# Antibody Fv mutants against a PaaX-like C-terminal domain

The binder covered a largely helical, lysine-rich surface and its adjoining loops on a PaaX-like transcriptional repressor C-terminal domain-containing protein from Candidatus Shapirobacteria. All structures and binding outcomes here were predicted by computer, not measured.

Target sequence: MRQEKFADEERLNDSILISSLGKDGTIGNQDLSDLLVNVYKLTDLNEKYKNYILTVKENKSTKEQLIFHYLNILGNDPQLPFPLLPEWWLGNTAFKHFYKISH

Starting Fv: VH: QVQLQESGGDLVKPGGSLRLSCAASGFTSDSYVDNWVRQAPGKGLEWLSSINRDGNNINYADSVKGRFTISRDNAKNSLYLQMNSLRAEDTAVYYCARSDLSSSPGFGLEYWGQGTLVTVSS VL: QSALTQPPSASGSPGQSVTISCTGTSSDIEGNNFLSWYQQHPGKAPKLMIYEVSKRPSGVPDRFSGSKSGNTASLTVSGLQAEDEADYFCSSETFDFRYVFGGGTKLTVL

Predicted starting complex, target first:
């Protein structure tokens, strides 16, 4: 039963891969990007990174609050490779601010 | 109705000083960044300086750093630009602009005043 | 500060589409999503038309659209109308919260 649950999760992941291969076994960059945005809720995650950057700019928070804020977002980030991220992705900019604040 | 209104533009001689003011009215957000942007006659826009509401995040363009000082008075809802050591190339229309960090265009200059003319000439 | 390069002029006939380009460095454009476009009619203050590459403020018609590809941001004005004749400026907000403007493009409606 428990091994079947793990197999079911792996089959779900395989099903996502099979679906993304599509009709001719190929995937366009836009189709894969749209799929990943939906599967990983990247729009919602990106709004969190945007809000982090706005919080840095407003500068009402302590360094410790800004560090925790970033790390809480990062903890829910799948950290996809850069080529798989959408053009509007703000995670890299948020990281640059986090790095500056931490040092 | 939200409004930004600049004042204090004048004719000054090179080496002189001038203080610009920008009065804000009708805004309900206390989360914003104010900016000074200038435009020389017939030329493009040049960003000069910014200050957040609390006055602890201040930035300057390299072209004015050391000569211009941005400040604000929250009790008067006013933004200021102290301009020292003025040069002929500082001749421009000076705009104040506000980016509201709580609204949709949090990274654009959404609100602009109508500008005040500064002329630096012998 | 890095310079953003725009063509000095662009033109189109009513009802056509015109695209204005804005070229910069990787840090100005390709790696930066804080890209905006401003419209300025003669004697008036600039007006924000596009922010965050492609988003429109309330009240800006959807015939104004923004995009980027590589080191080039683009503003497209479709269904060109006489009132679209103005100067257009791209801008980029840098990592350290400064703004950089392009030199501007004068759009003429023929």

Binder residues are marked HC (heavy chain) or LC (light chain) and numbered sequentially along each chain. Unmarked residues belong to the target. Each mutant was made from, and compared with, the parent sequence, meaning the best design up to that point.

## 1. HC N56S/S99M

HC N56S/S99M ranked far worse than the parent sequence. HC Asn56 in CDR-H2 had packed against Asn59 and hydrogen-bonded to its side chain and backbone, while HC Ser99 in CDR-H3 had no stable contact. The mutant could not be placed reliably, so either losing the amide or adding methionine's bulk may have been responsible.

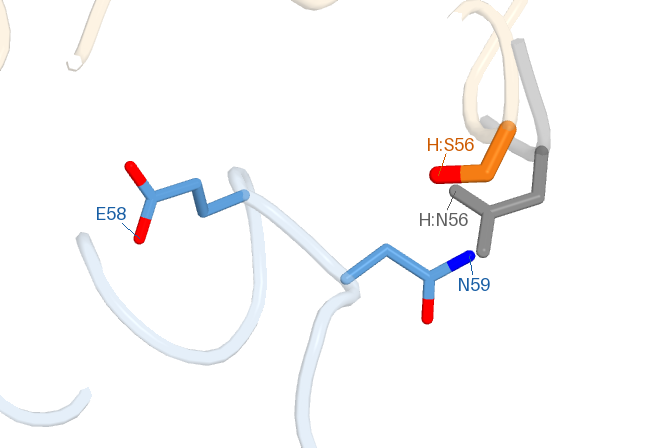
HC N56S near Glu58 and Asn59, with the old side chain gray, the new one orange and target residues blue. Each close-up shows one of several predicted models, with close polar atoms joined by dashes; the description keeps to bonds found in a majority of the models.

## 2. HC L101E

HC L101E left the ranking about unchanged. The CDR-H3 leucine had rested against Lys57 and Glu58, whereas glutamate formed a salt bridge with Lys57. The pose shifted, adding CDR-H3 contacts with Lys50 but breaking hydrogen bonds from HC Ser31 and HC Asn52 to Glu58. Gains and losses apparently cancelled.

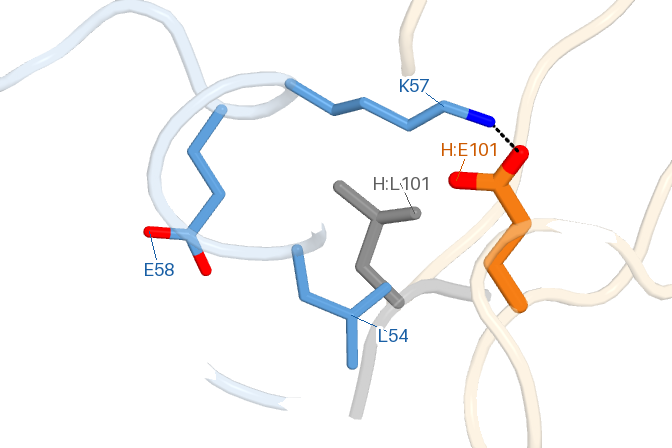
HC L101E with Leu54, Lys57 and Glu58.

## 3. HC N52H/F107M

With HC N52H/F107M, the design ranked level with the parent sequence. In CDR-H2, histidine packed against Glu58 where asparagine had hydrogen-bonded to its backbone. In CDR-H3, methionine lost the phenylalanine's hold on Lys50, Ile53 and Leu54. The binder shifted, and new contacts from HC Ser103 and HC Pro105 to Lys50 may have compensated.

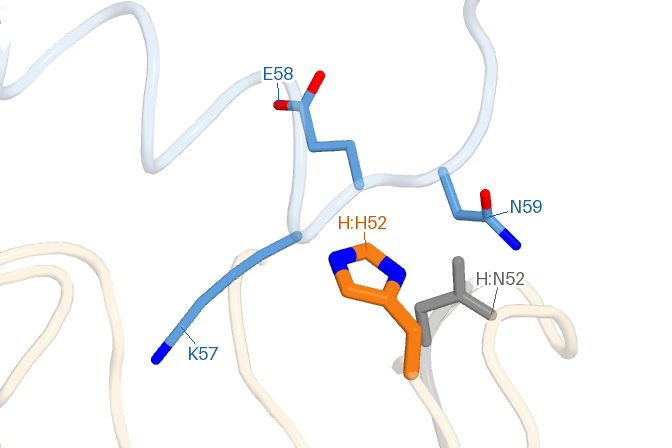
HC N52H with Lys57, Glu58 and Asn59.

## 4. HC D54E

HC D54E ranked better and became the parent sequence. The CDR-H2 aspartate had only grazed Lys60, but glutamate packed against it. The extra methylene probably helped an acidic side chain reach this loop lysine, although no salt bridge appeared.

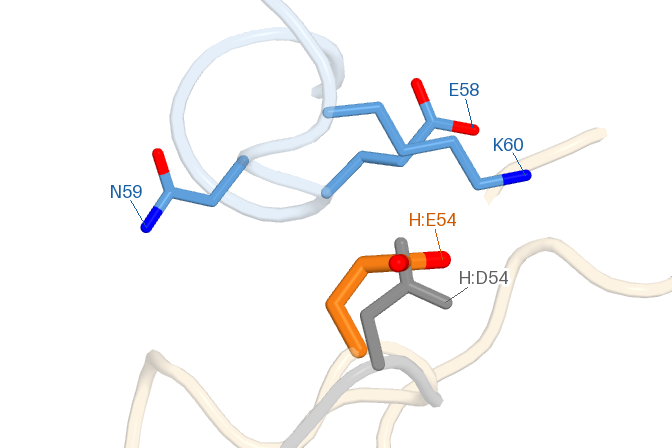
HC D54E with Glu58, Asn59 and Lys60.

## 5. HC S31Q/F107L

HC S31Q/F107L ranked far worse. Glutamine in CDR-H1 preserved the serine's hydrogen bond to Glu58, but leucine did not maintain the packing of HC Phe107 against Lys50, Ile53 and Leu54. HC Leu101 and HC Pro105 picked up contacts there, while HC Val33 and HC Asn57 lost theirs with Lys57. Losing the ring may have contributed, but methionine had been tolerated in mutant 3, and neither mutation was tested alone.

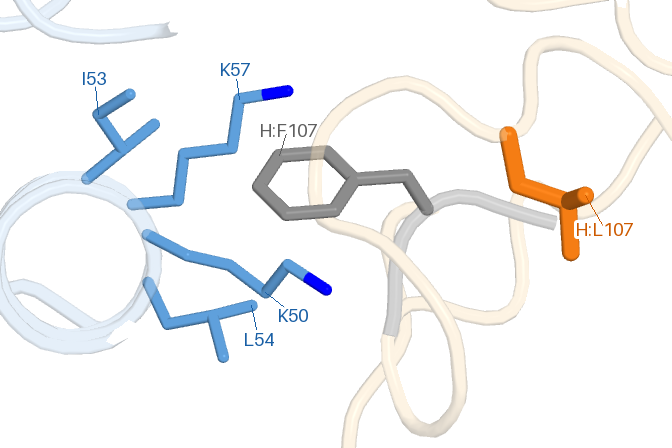
HC F107L with Lys50, Ile53, Leu54 and Lys57.

## 6. LC N33I

LC N33I made no real difference to the ranking. The CDR-L1 asparagine had packed against Trp88 and hydrogen-bonded to the Trp89 backbone. Isoleucine gave up that bond and lay against Trp88 and Leu90, suggesting that this edge accepted polar or hydrophobic contact.

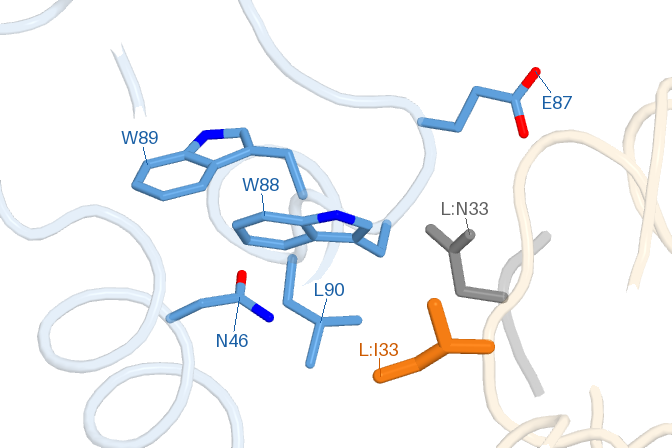
LC N33I with Trp88, Trp89, Leu90 and nearby target residues.

## 7. HC L101R

The HC L101R mutant ranked far worse than the parent sequence. Leucine had packed against Lys57 and Glu58, and with arginine no dependable pose emerged. Since glutamate had been tolerated, the likely problem was a long, positive side chain beside Lys57 rather than polarity itself.

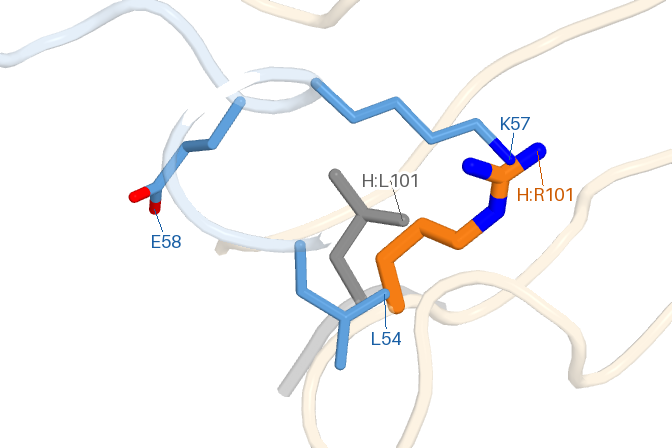
HC L101R laid onto the parent sequence's pose, with Leu54, Lys57 and Glu58.

## 8. HC S31R/P105S

HC S31R/P105S ranked better and was carried forward. Where HC Ser31 had hydrogen-bonded to Glu58, arginine packed against it and formed a salt bridge. Neither proline nor serine at HC 105 in CDR-H3 made lasting contact. LC Phe97 also gained packing against Ile53, and LC Tyr99 a hydrogen bond to Lys57. The charge pair was a plausible cause, but removing proline could also have changed the loop.

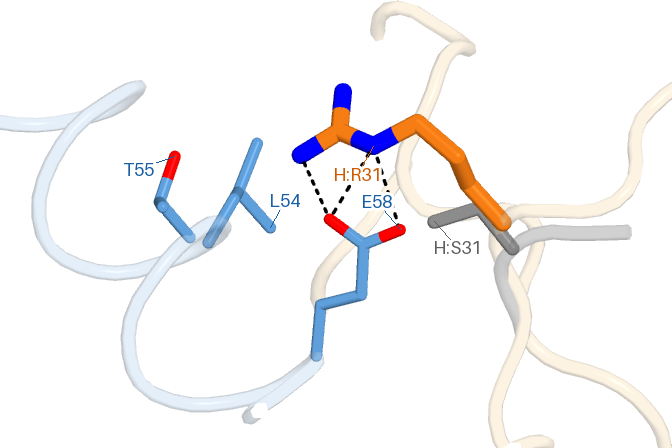
HC S31R with Leu54, Thr55 and Glu58.

## 9. HC G106A

The ranking held steady with HC G106A. The CDR-H3 glycine had only brushed Leu54 and Lys57, and alanine's methyl group packed against Leu54. Loss of the newly gained LC Phe97 and LC Tyr99 contacts may have offset this.

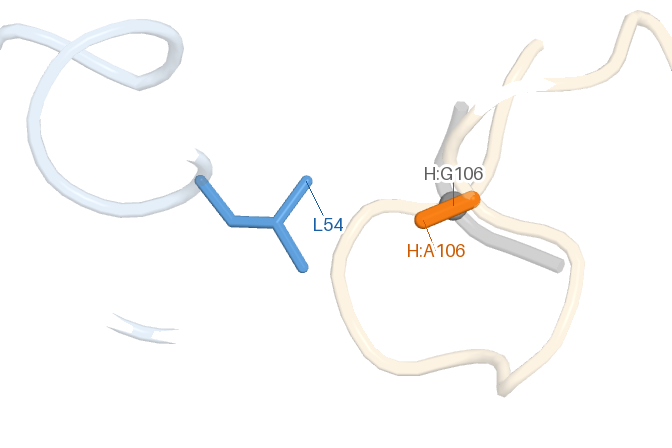
HC G106A beside Leu54.

## 10. HC V33E

HC V33E ranked worse. Glutamate kept the CDR-H1 valine's packing against Lys57 and added a salt bridge, but LC Tyr99 lost its bond to that lysine and LC Phe97 left Ile53. Lys57 already paired with LC Glu93, so another carboxylate may not have repaid the cost of shedding its water.

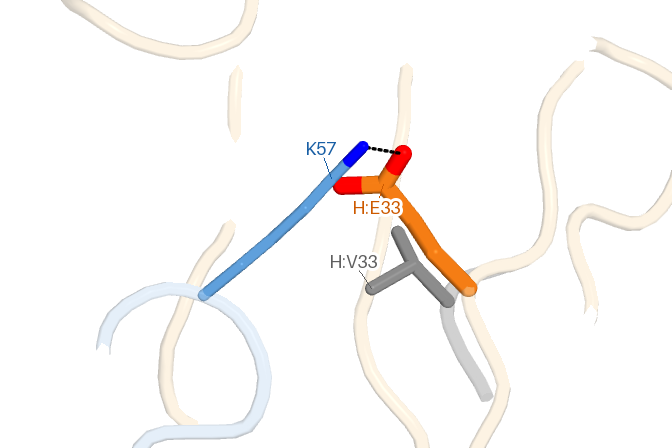
HC V33E beside Lys57.

## 11. HC R31V

On its own, HC R31V ranked far worse. Valine still packed against Glu58 but could not replace the arginine's salt bridge. The same LC Phe97 and LC Tyr99 contacts disappeared, and a new salt bridge from HC Glu54 to Lys60 did not rescue the design. This supported a role for arginine's charge and reach.

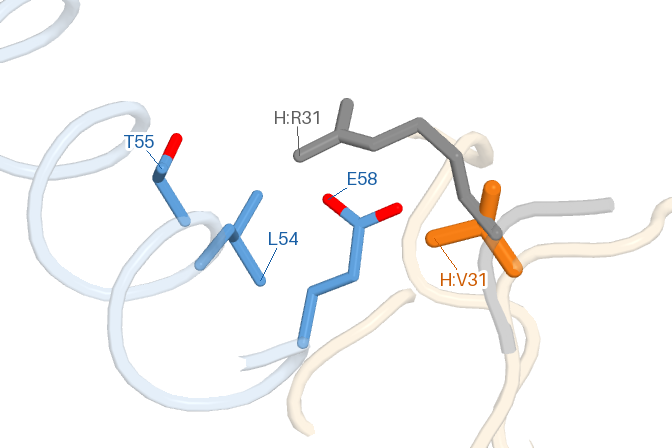
HC R31V with Leu54, Thr55 and Glu58.

## 12. HC F107Y, LC E93A

Combining HC F107Y with LC E93A gave a design that ranked far worse. HC Phe107 had packed against Lys50, Ile53, Leu54 and Lys57, and LC Glu93 in CDR-L3 had formed a salt bridge with Lys57. No reliable pose was found. The added hydroxyl, the missing charge or both could have been the cause.

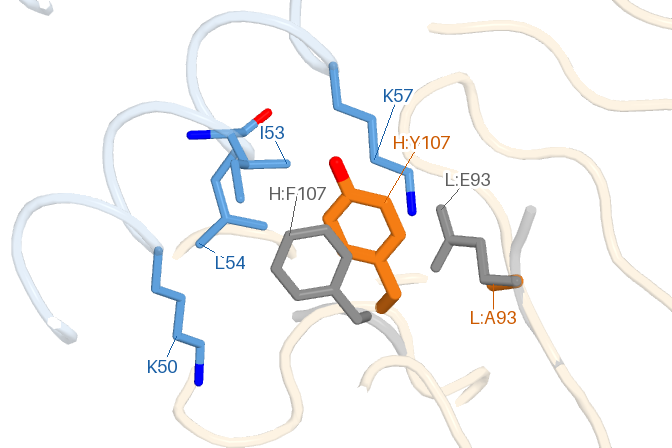
HC F107Y and LC E93A laid onto the parent sequence's pose, with Lys50, Ile53, Leu54 and Lys57.

## 13. HC S104L

HC S104L ranked much like the parent sequence. Both residues hydrogen-bonded to Lys50 through the CDR-H3 backbone, which probably explained why the side chain mattered little.

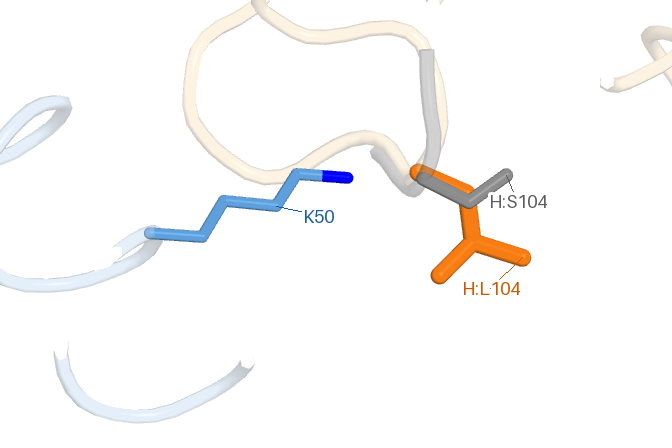
HC S104L beside Lys50.

## 14. LC R98E

LC R98E ranked better, making it the new parent sequence. Neither residue at this CDR-L3 position kept contact with the target. Nearby, however, LC Phe95 gained packing against Lys100 and LC Asp96 formed a salt bridge with it. Reversing the charge may have eased the loop's approach to this basic surface or freed LC Asp96 to pair with the target.

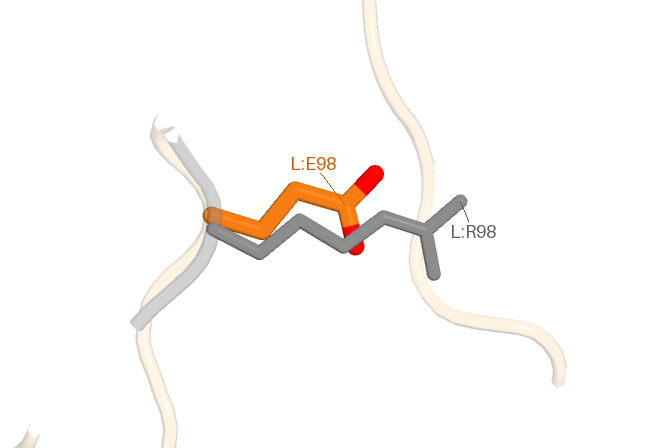
LC R98E, with no target residue close enough to be drawn.

## 15. HC S99R/G106F

HC S99R/G106F ranked far worse. HC Ser99 had just reached Lys57, and the HC Gly106 backbone had hydrogen-bonded to it. The mutant had no trustworthy pose. Two large side chains, one positive, probably crowded this lysine, though their effects could not be separated.

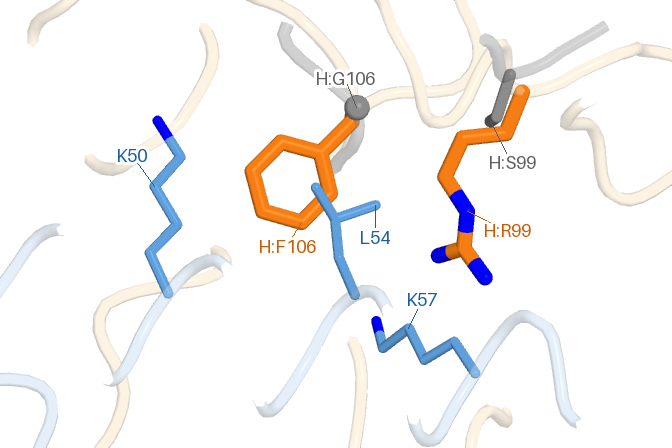
HC G106F and HC S99R with Lys50, Leu54 and Lys57.

## 16. HC G106I

HC G106I ranked far worse than the parent sequence. Isoleucine packed against Lys50 and Leu54, but the glycine's backbone bond to Lys57 was lost. So were the HC Ser104 bond to Lys50 and HC Leu101 packing against Lys57, while CDR-H2 contacts rearranged. Given that alanine had been tolerated, the branched side chain was probably too bulky for the loop's fit.

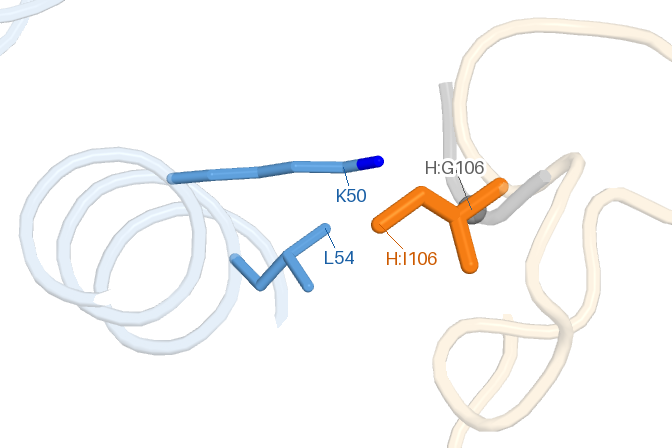
HC G106I with Lys50 and Leu54.

## 17. HC E54D

Reverting with HC E54D scarcely changed the ranking, and the parent sequence was kept. Aspartate again only grazed Lys60, and HC Arg53 came close to that like charge. The contacts did not explain why glutamate's earlier advantage failed to reappear, but it may have depended on the rest of the sequence.

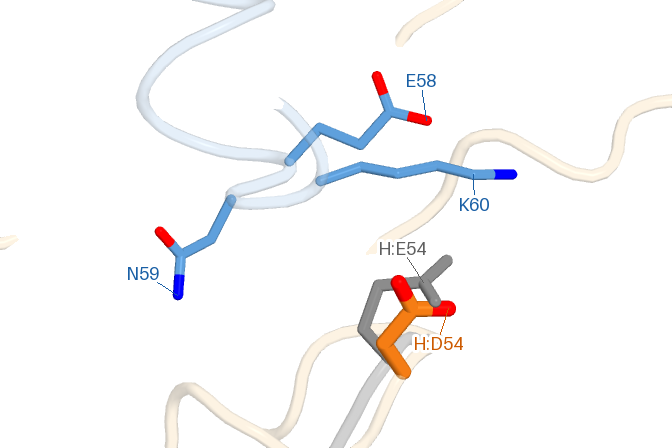
HC E54D with Glu58, Asn59 and Lys60.

## The final design

Mutant 14 was the best overall, carrying HC S31R/D54E/P105S and LC R98E. It ranked far better than the starting Fv, and its interface was predicted with confidence.

Final Fv: VH: QVQLQESGGDLVKPGGSLRLSCAASGFTSDRYVDNWVRQAPGKGLEWLSSINREGNNINYADSVKGRFTISRDNAKNSLYLQMNSLRAEDTAVYYCARSDLSSSSGFGLEYWGQGTLVTVSS VL: QSALTQPPSASGSPGQSVTISCTGTSSDIEGNNFLSWYQQHPGKAPKLMIYEVSKRPSGVPDRFSGSKSGNTASLTVSGLQAEDEADYFCSSETFDFEYVFGGGTKLTVL

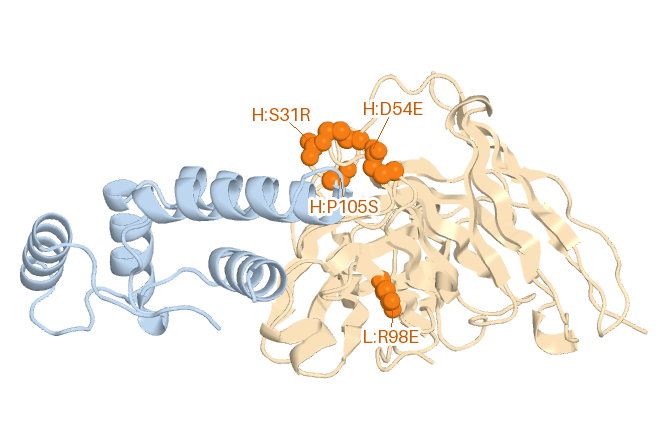
The final complex, with the target pale blue, the binder pale orange and side chains that differ from the start as orange spheres.

## What the target wants from a binder

The predictions favored a snug fit around Lys57, with an acid at LC 93, hydrogen bonds from LC Tyr99 and the HC Gly106 backbone, and nonpolar packing from HC Val33 and HC Leu101. Aromatic rings at HC 107, LC 34 and LC 97 covered the patch around Ile53, and LC Phe95 lay against Lys96, His97 and Lys100, although none was mutated alone.

Around this core, they favored arginine at HC 31 for Glu58 and retained acids at LC 52 and LC 96 for Lys50 and Lys100. Glutamate was preferred to arginine at LC 98 even without direct contact, while its advantage over aspartate at HC 54 was inconsistent. Asparagines at HC 52 and HC 56 supplied hydrogen bonds to Glu58 and Asn59, and LC 33 and HC 104 tolerated hydrophobic replacements.

The predictions argued against arginine at HC 101, glutamate at HC 33, valine at HC 31 and bulk beyond alanine at HC 106. An added salt bridge or hydrophobic contact did not improve predicted binding when it came at the expense of the existing fit around Lys57.